Mutating a minibinder against an Omnitrophota PUA-like domain

The target was the rRNA small subunit methyltransferase F RNA-binding PUA-like domain-containing protein from unclassified Candidatus Omnitrophota, possibly just one domain of it: MPDSKKLVEEIKKYFEKRFGLSRKIWGHHIIILRNEIGWLINPQLYDWIFNIGNKAYSLGIPFVRLLPKGIKPTSWGLIFMGREITRNIIELGLEDLRGLLYRGRIKGSRDIETGYVALSYNGEIIGCGFYKNGVLENQIPKARRKSLLEILPQLK

The starting design was a 64-residue minibinder: EEVDLRIDRSMFPLFVAIDEDRDRFEVIVFPRAPDGKPDPKNPRVYDLDSDQYIRAMRAYRRSF

Folding the sequences together gives this model.
Amino acid sequence: MPDSKKLVEEIKKYFEKRFGLSRKIWGHHIIILRNEIGWLINPQLYDWIFNIGNKAYSLGIPFVRLLPKGIKPTSWGLIFMGREITRNIIELGLEDLRGLLYRGRIKGSRDIETGYVALSYNGEIIGCGFYKNGVLENQIPKARRKSLLEILPQLK
Amino acid sequence: EEVDLRIDRSMFPLFVAIDEDRDRFEVIVFPRAPDGKPDPKNPRVYDLDSDQYIRAMRAYRRSF
Repeated sequence: MPDSKKLVEEIKKYFEKRFGLSRKIWGHHIIILRNEIGWLINPQLYDWIFNIGNKAYSLGIPFVRLLPKGIKPTSWGLIFMGREITRNIIELGLEDLRGLLYRGRIKGSRDIETGYVALSYNGEIIGCGFYKNGVLENQIPKARRKSLLEILPQLK
Repeated sequence: EEVDLRIDRSMFPLFVAIDEDRDRFEVIVFPRAPDGKPDPKNPRVYDLDSDQYIRAMRAYRRSF
């Protein structure tokens, strides 16, 4: 209860600082903590969620995972925020993106603080990564990685 | 049913991740009732893969 409100505020501050989200975004959607996940939902649907919440295990956009190590953005949350993200974006070319998805990590020094990053391809946010000391690790879920590899243009 | 899912100001989408590991998602779309709120009586349920789910999120995001 008190811990939930404080943790929601920590999540908001994290995204504002790490990804440059405007505080105005929280006026359109609320964060609900359930099962170690922060879910993003339109508050006008709140009553409906209570009526079916137990039957639909994953109601709302899974926005953040609450890990022992801290707050982890989900790929879906970053994709949803899209153009609201103004910091810690890594734009990938086709070769780097395929390498990241195939091998799980790629090397390359970047001017980015250690931590979670928004991955971008052709100007669109496509998911979450993790950057540390010249290594970029994939955080896009396995099934989505497979779908992306099928959609991407073939290499020449 | 296989139409590009379009979301506008007259609709209220509820995004659902059914099973991320099996690439199964849903969007439950509530039409706007006369009072301007979601109408719970006639939701439309769309079963989606991750690509369609992402497209729906992006379309909704543009609507506000």

The site included target helix residues L45, W48, W76, I79 and F80 and strand residues I61 and P62, along with the charged E84, E124 and R144. The binder met it with two strands, loops and a helix. All structures and binding effects described here were predicted, and none was measured. Each variant was compared with the parent sequence, meaning the best design up to that point.

The first variant, A17->V with I54->V, ranked better and became the parent sequence. On the binder's first strand, valine kept alanine's contact with target P62. In the binder's helix, V54 still lay against target W76 and I79 but no longer reached R144. Both mutations preserved nonpolar packing, though the contacts did not reveal which helped.

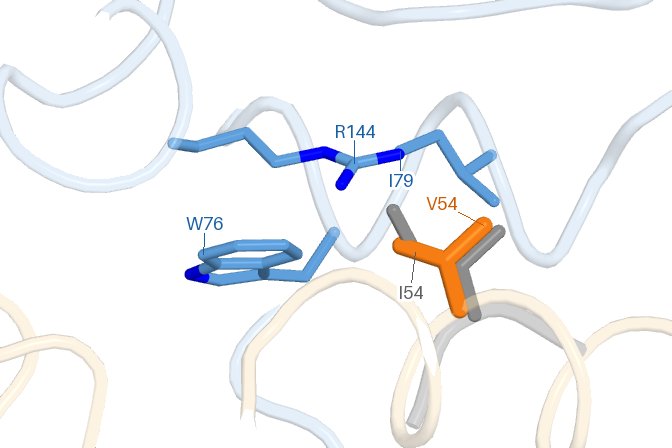
I54->V beside target W76, I79 and R144, with the old side chain gray, the new one orange and target residues blue. Here and below, any dashes link polar atoms that lie close in one sampled model; only those that persist from model to model count as bonds in the text.

P40->K with V54->E ranked worse. Binder loop residue P40 had only grazed target W48; lysine packed against it, formed a salt bridge with D47 and hydrogen-bonded to the Q44 backbone. Binder E54 paired with target R144 and kept W76 but lost I79. The new charge pairs may not have repaid the cost of placing charges against a hydrophobic surface.

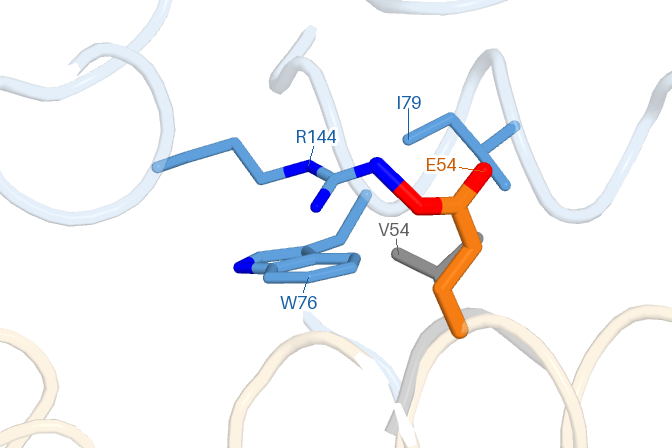
V54->E with target W76, I79 and R144.

Combining P13->E and Y60->F gave a far worse ranking, and the binder could not be placed reliably. Its strand residue P13 had hardly met target L45, whereas Y60, in the helix, had packed against target H29 and F80 and hydrogen-bonded to H29. Losing the tyrosine hydroxyl or adding a charge near L45 could have been responsible.

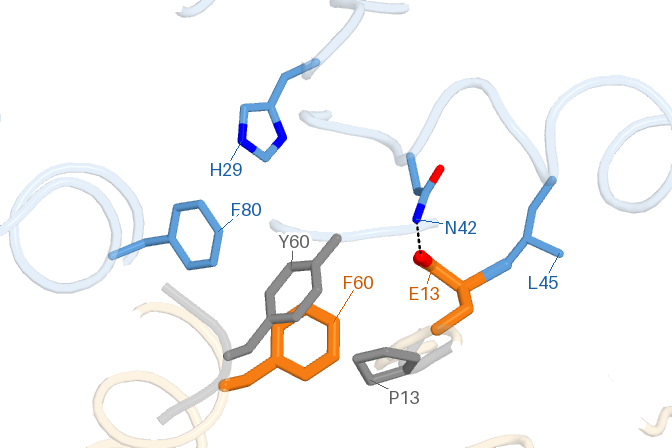
Y60->F and P13->E with target H29, N42, L45 and F80.

E20->V with Y60->K also ranked far worse, leaving the binding mode uncertain. Binder E20, in a loop, had hydrogen-bonded to target W76 and rested against W76 and P141. Valine has no side-chain acceptor for that bond, and lysine lacks the ring that binder Y60 had laid against target H29 and F80.

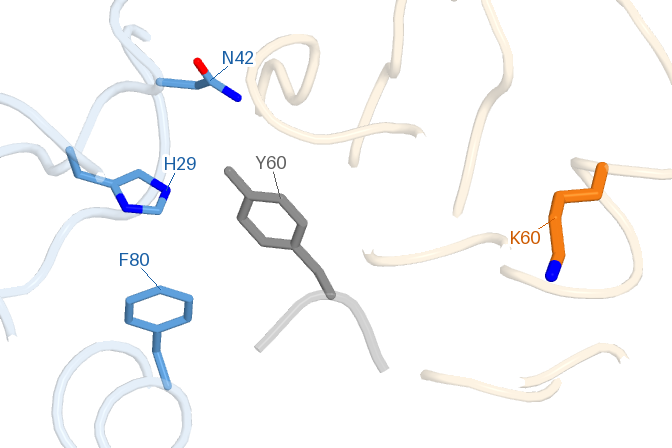
Y60->K, laid onto the parent's pose, with target H29, N42 and F80.

The pair M57->Q and R58->P ranked far worse and yielded no dependable complex. Binder M57 had packed among target I61, W76 and I79, an unpromising place for a polar amide. Binder R58 had formed a salt bridge with target E124 and a hydrogen bond to the I125 backbone. Proline could supply neither and may have distorted the helix.

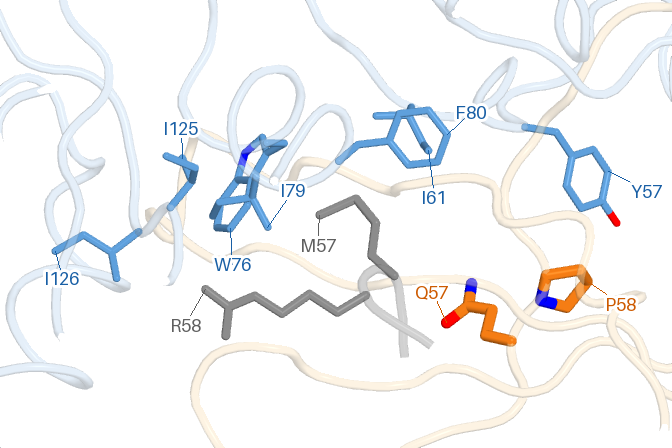
M57->Q and R58->P, laid onto the parent's pose, with target Y57, I61, W76, I79, F80, I125 and I126.

With D23->V and F30->T, both on the binder's second strand, the design ranked far worse and its placement was again doubtful. D23 had touched target A143 and hydrogen-bonded to S147, while F30 had covered target L45 and W48. The mutations removed a polar partner and a broad nonpolar face together.

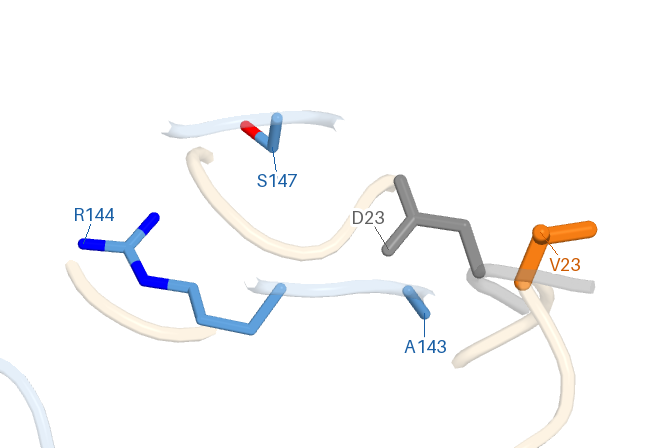
D23->V with target A143, R144 and S147.

Y53->N with R61->K ranked far worse, with no trustworthy pose. In the binder's helix, Y53 had leaned on target W76, and R61 had packed against target F80, bonded to its backbone and paired with E84. Asparagine gave up the ring, and lysine kept the charge without arginine's reach or spread of hydrogen-bond donors.

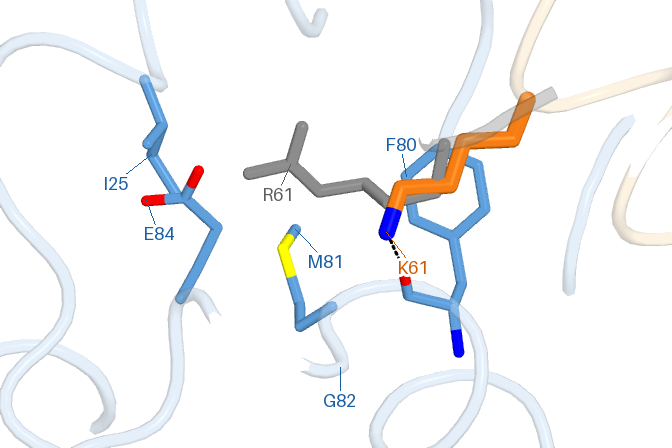
R61->K with target I25, F80, M81, G82 and E84.

V16->I with P40->L ranked better and was carried forward. On the binder's first strand, V16 had just brushed target S58, but isoleucine packed against both K55 and S58. Binder L40 settled onto target W48 and I52, and binder E26 gained a salt bridge with target K55. The larger aliphatic side chains probably filled underused space, although some packing on target L45 and the hydrogen bond to S147 were lost.

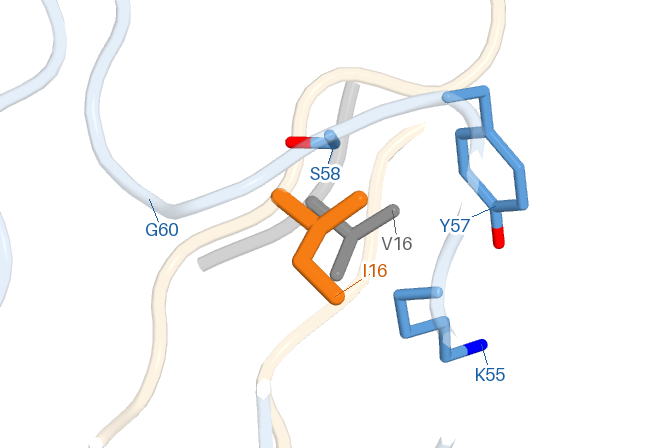
V16->I with target K55, Y57, S58 and G60.

The variant carrying F12->I and F30->K ranked worse. Binder strand position 12 traded target Q44 for L45, while K30 kept target W48 but let go of L45. Binder I16 and E26 also lost their target contacts. As with the earlier threonine, replacing F30 may have left this hydrophobic patch poorly covered.

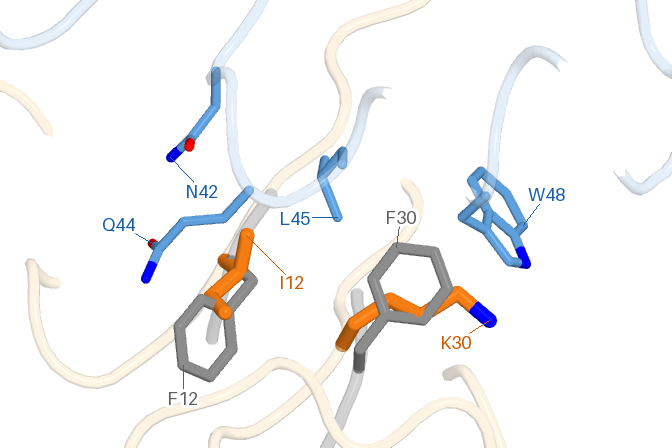
F12->I and F30->K with target N42, Q44, L45 and W48.

E20->M with L40->Y ranked worse too. Binder M20 retained the packing on target W76 and P141 without the hydrogen bond. Binder Y40 kept target W48 and I52 and added a bond to the Q44 backbone, while contacts with target K55 disappeared. The missing bond to W76 was a plausible cost, as was the bulkier ring.

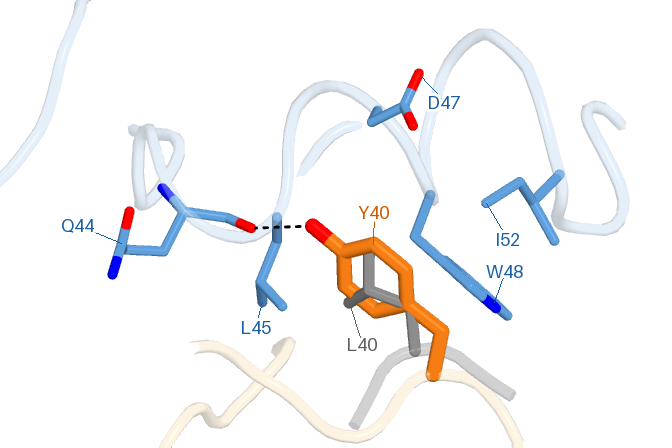
L40->Y with target Q44, L45, D47, W48 and I52.

Introducing E26->D and R61->Y made the design rank far worse. The shorter acid on the binder's second strand lost its salt bridge with target K55. Binder Y61 still touched target F80 and reached H29 and N42, but its backbone partner switched from target F80 to N42. These new contacts apparently did not make up for the old ones.

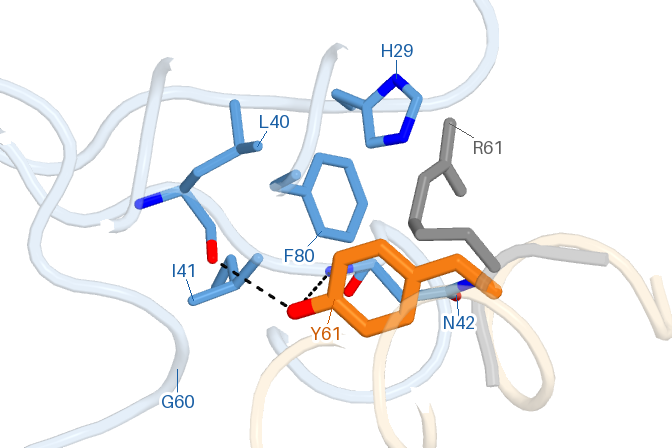
R61->Y, with the old binder laid onto the new pose, beside target H29, L40, I41, N42, G60 and F80.

I16->L with D51->N ranked better, giving a new parent sequence. Binder L16 kept target S58 and exchanged K55 for G60. In the binder's helix, N51 replaced the salt bridge to target R144 with a hydrogen bond and packed against I151. Binder F15 and V17 gained backbone hydrogen bonds with target I61 and S58, respectively. Better seating of the strand may have outweighed the loss of binder M57's packing on target W76 and I79 and of binder Y60's bond to target H29.

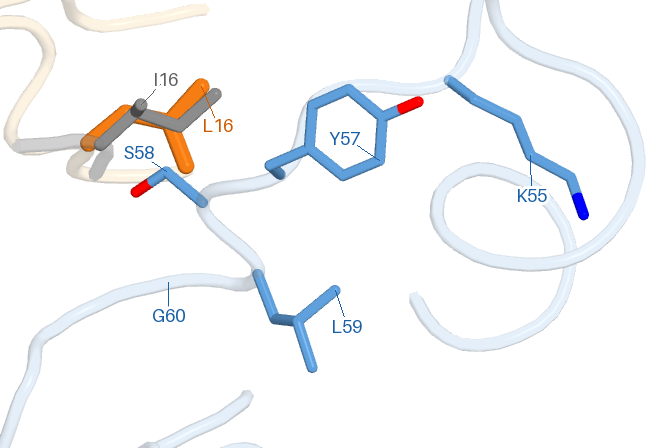
I16->L with target K55, Y57, S58, L59 and G60.

P13->I with R58->S ranked far worse. Binder I13, like the proline, made only glancing contact, now with target N42 as well as L45. Binder S58 had no stable partner, having lost arginine's links to target E124 and I125. Serine was presumably too short, and it could not complement the acid's charge.

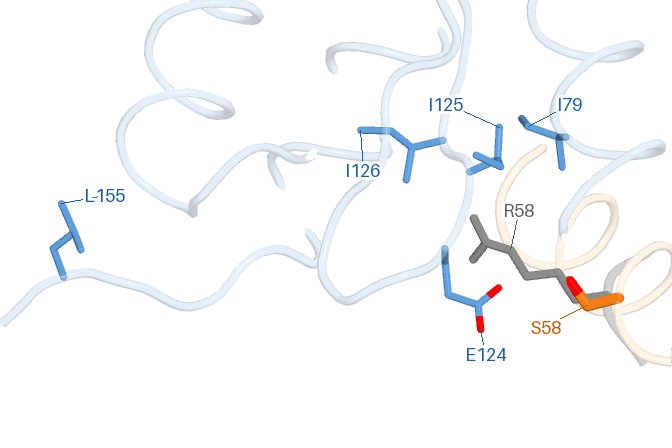
R58->S with target I79, E124, I125, I126 and L155.

Enlarging the binder's strand aromatics through F15->W and F25->W ranked worse. W15 still packed on target I61 but lost the backbone hydrogen bond to it and the contact with F80. Binder W25 touched target W76, as phenylalanine had. The bigger rings found no new partners and may have disturbed the strand pairing.

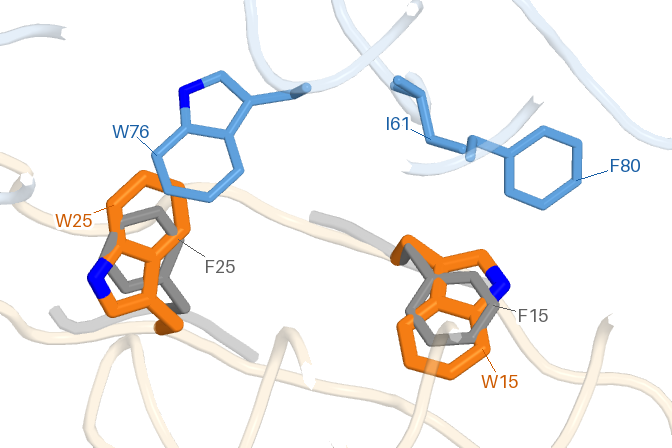
F15->W and F25->W with target I61, W76 and F80.

D23->Q with M57->W ranked far worse. Binder Q23 kept the hydrogen bond to target S147 and added packing on A143. Binder W57 retained target F80 but swapped I61 for I79, and binder F15 lost its backbone bond to target I61 and its contact with F80. Crowding by tryptophan seemed the likelier cause, though it was not tested alone.

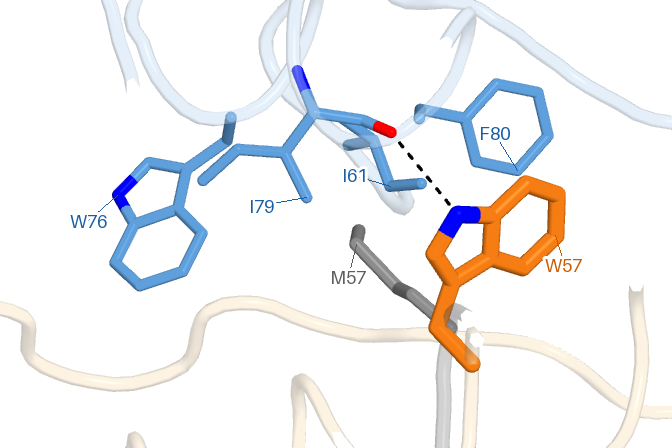
M57->W with target I61, W76, I79 and F80.

L16->H with E20->I ranked far worse. Binder H16 gave up leucine's packing on target S58 and G60 for contact with L59 and a bond to the S58 backbone, and binder F15 and V17 both lost their backbone hydrogen bonds. Binder I20 packed on target W76 and P141 but, like methionine, could not reproduce glutamate's hydrogen bond.

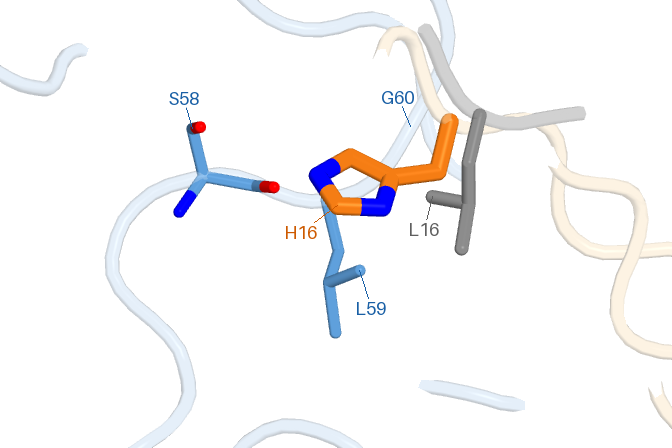
L16->H with target S58, L59 and G60.

The best design overall came from the I16->L and D51->N variant. It ranked far better than the start, had a confidently predicted interface, and carried V16->L, A17->V, P40->L, D51->N and I54->V: EEVDLRIDRSMFPLFLVIDEDRDRFEVIVFPRAPDGKPDLKNPRVYDLDSNQYVRAMRAYRRSF

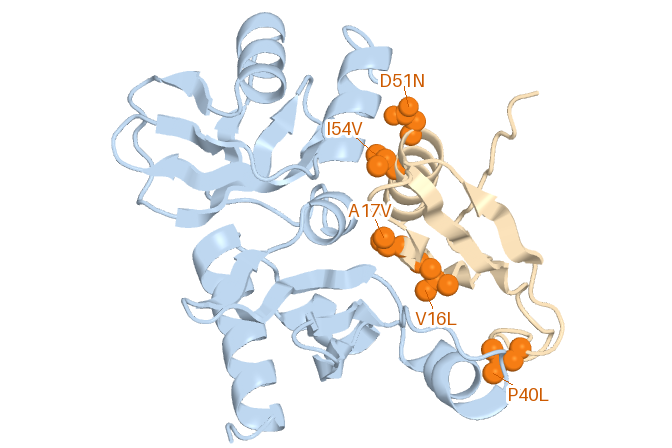
The final complex, target pale blue and binder pale orange, with side chains that differ from the start as orange spheres.

Because mutations came in pairs, the preferences at single positions remain inferences. The predictions favored a binder strand with F15, L16 and V17 running along target S58 to P62 and keeping its backbone hydrogen bonds. They favored moderately sized hydrophobic side chains on the nonpolar patches: binder F30 and L40 over target W48, V54 against W76 and I79, and M57 against I61 and F80, with binder aromatics F25, Y53 and Y60 alongside.

Around that core, the favored polar partners were binder E20 for target W76, D23 for S147, N51 for R144, a long, positive R58 for E124 and the I125 backbone, and R61 for E84 and the F80 backbone. The predictions argued against putting charged or small polar residues on the hydrophobic patches, enlarging positions 15 or 57 to tryptophan, making position 20 nonpolar, or replacing either of those arginines.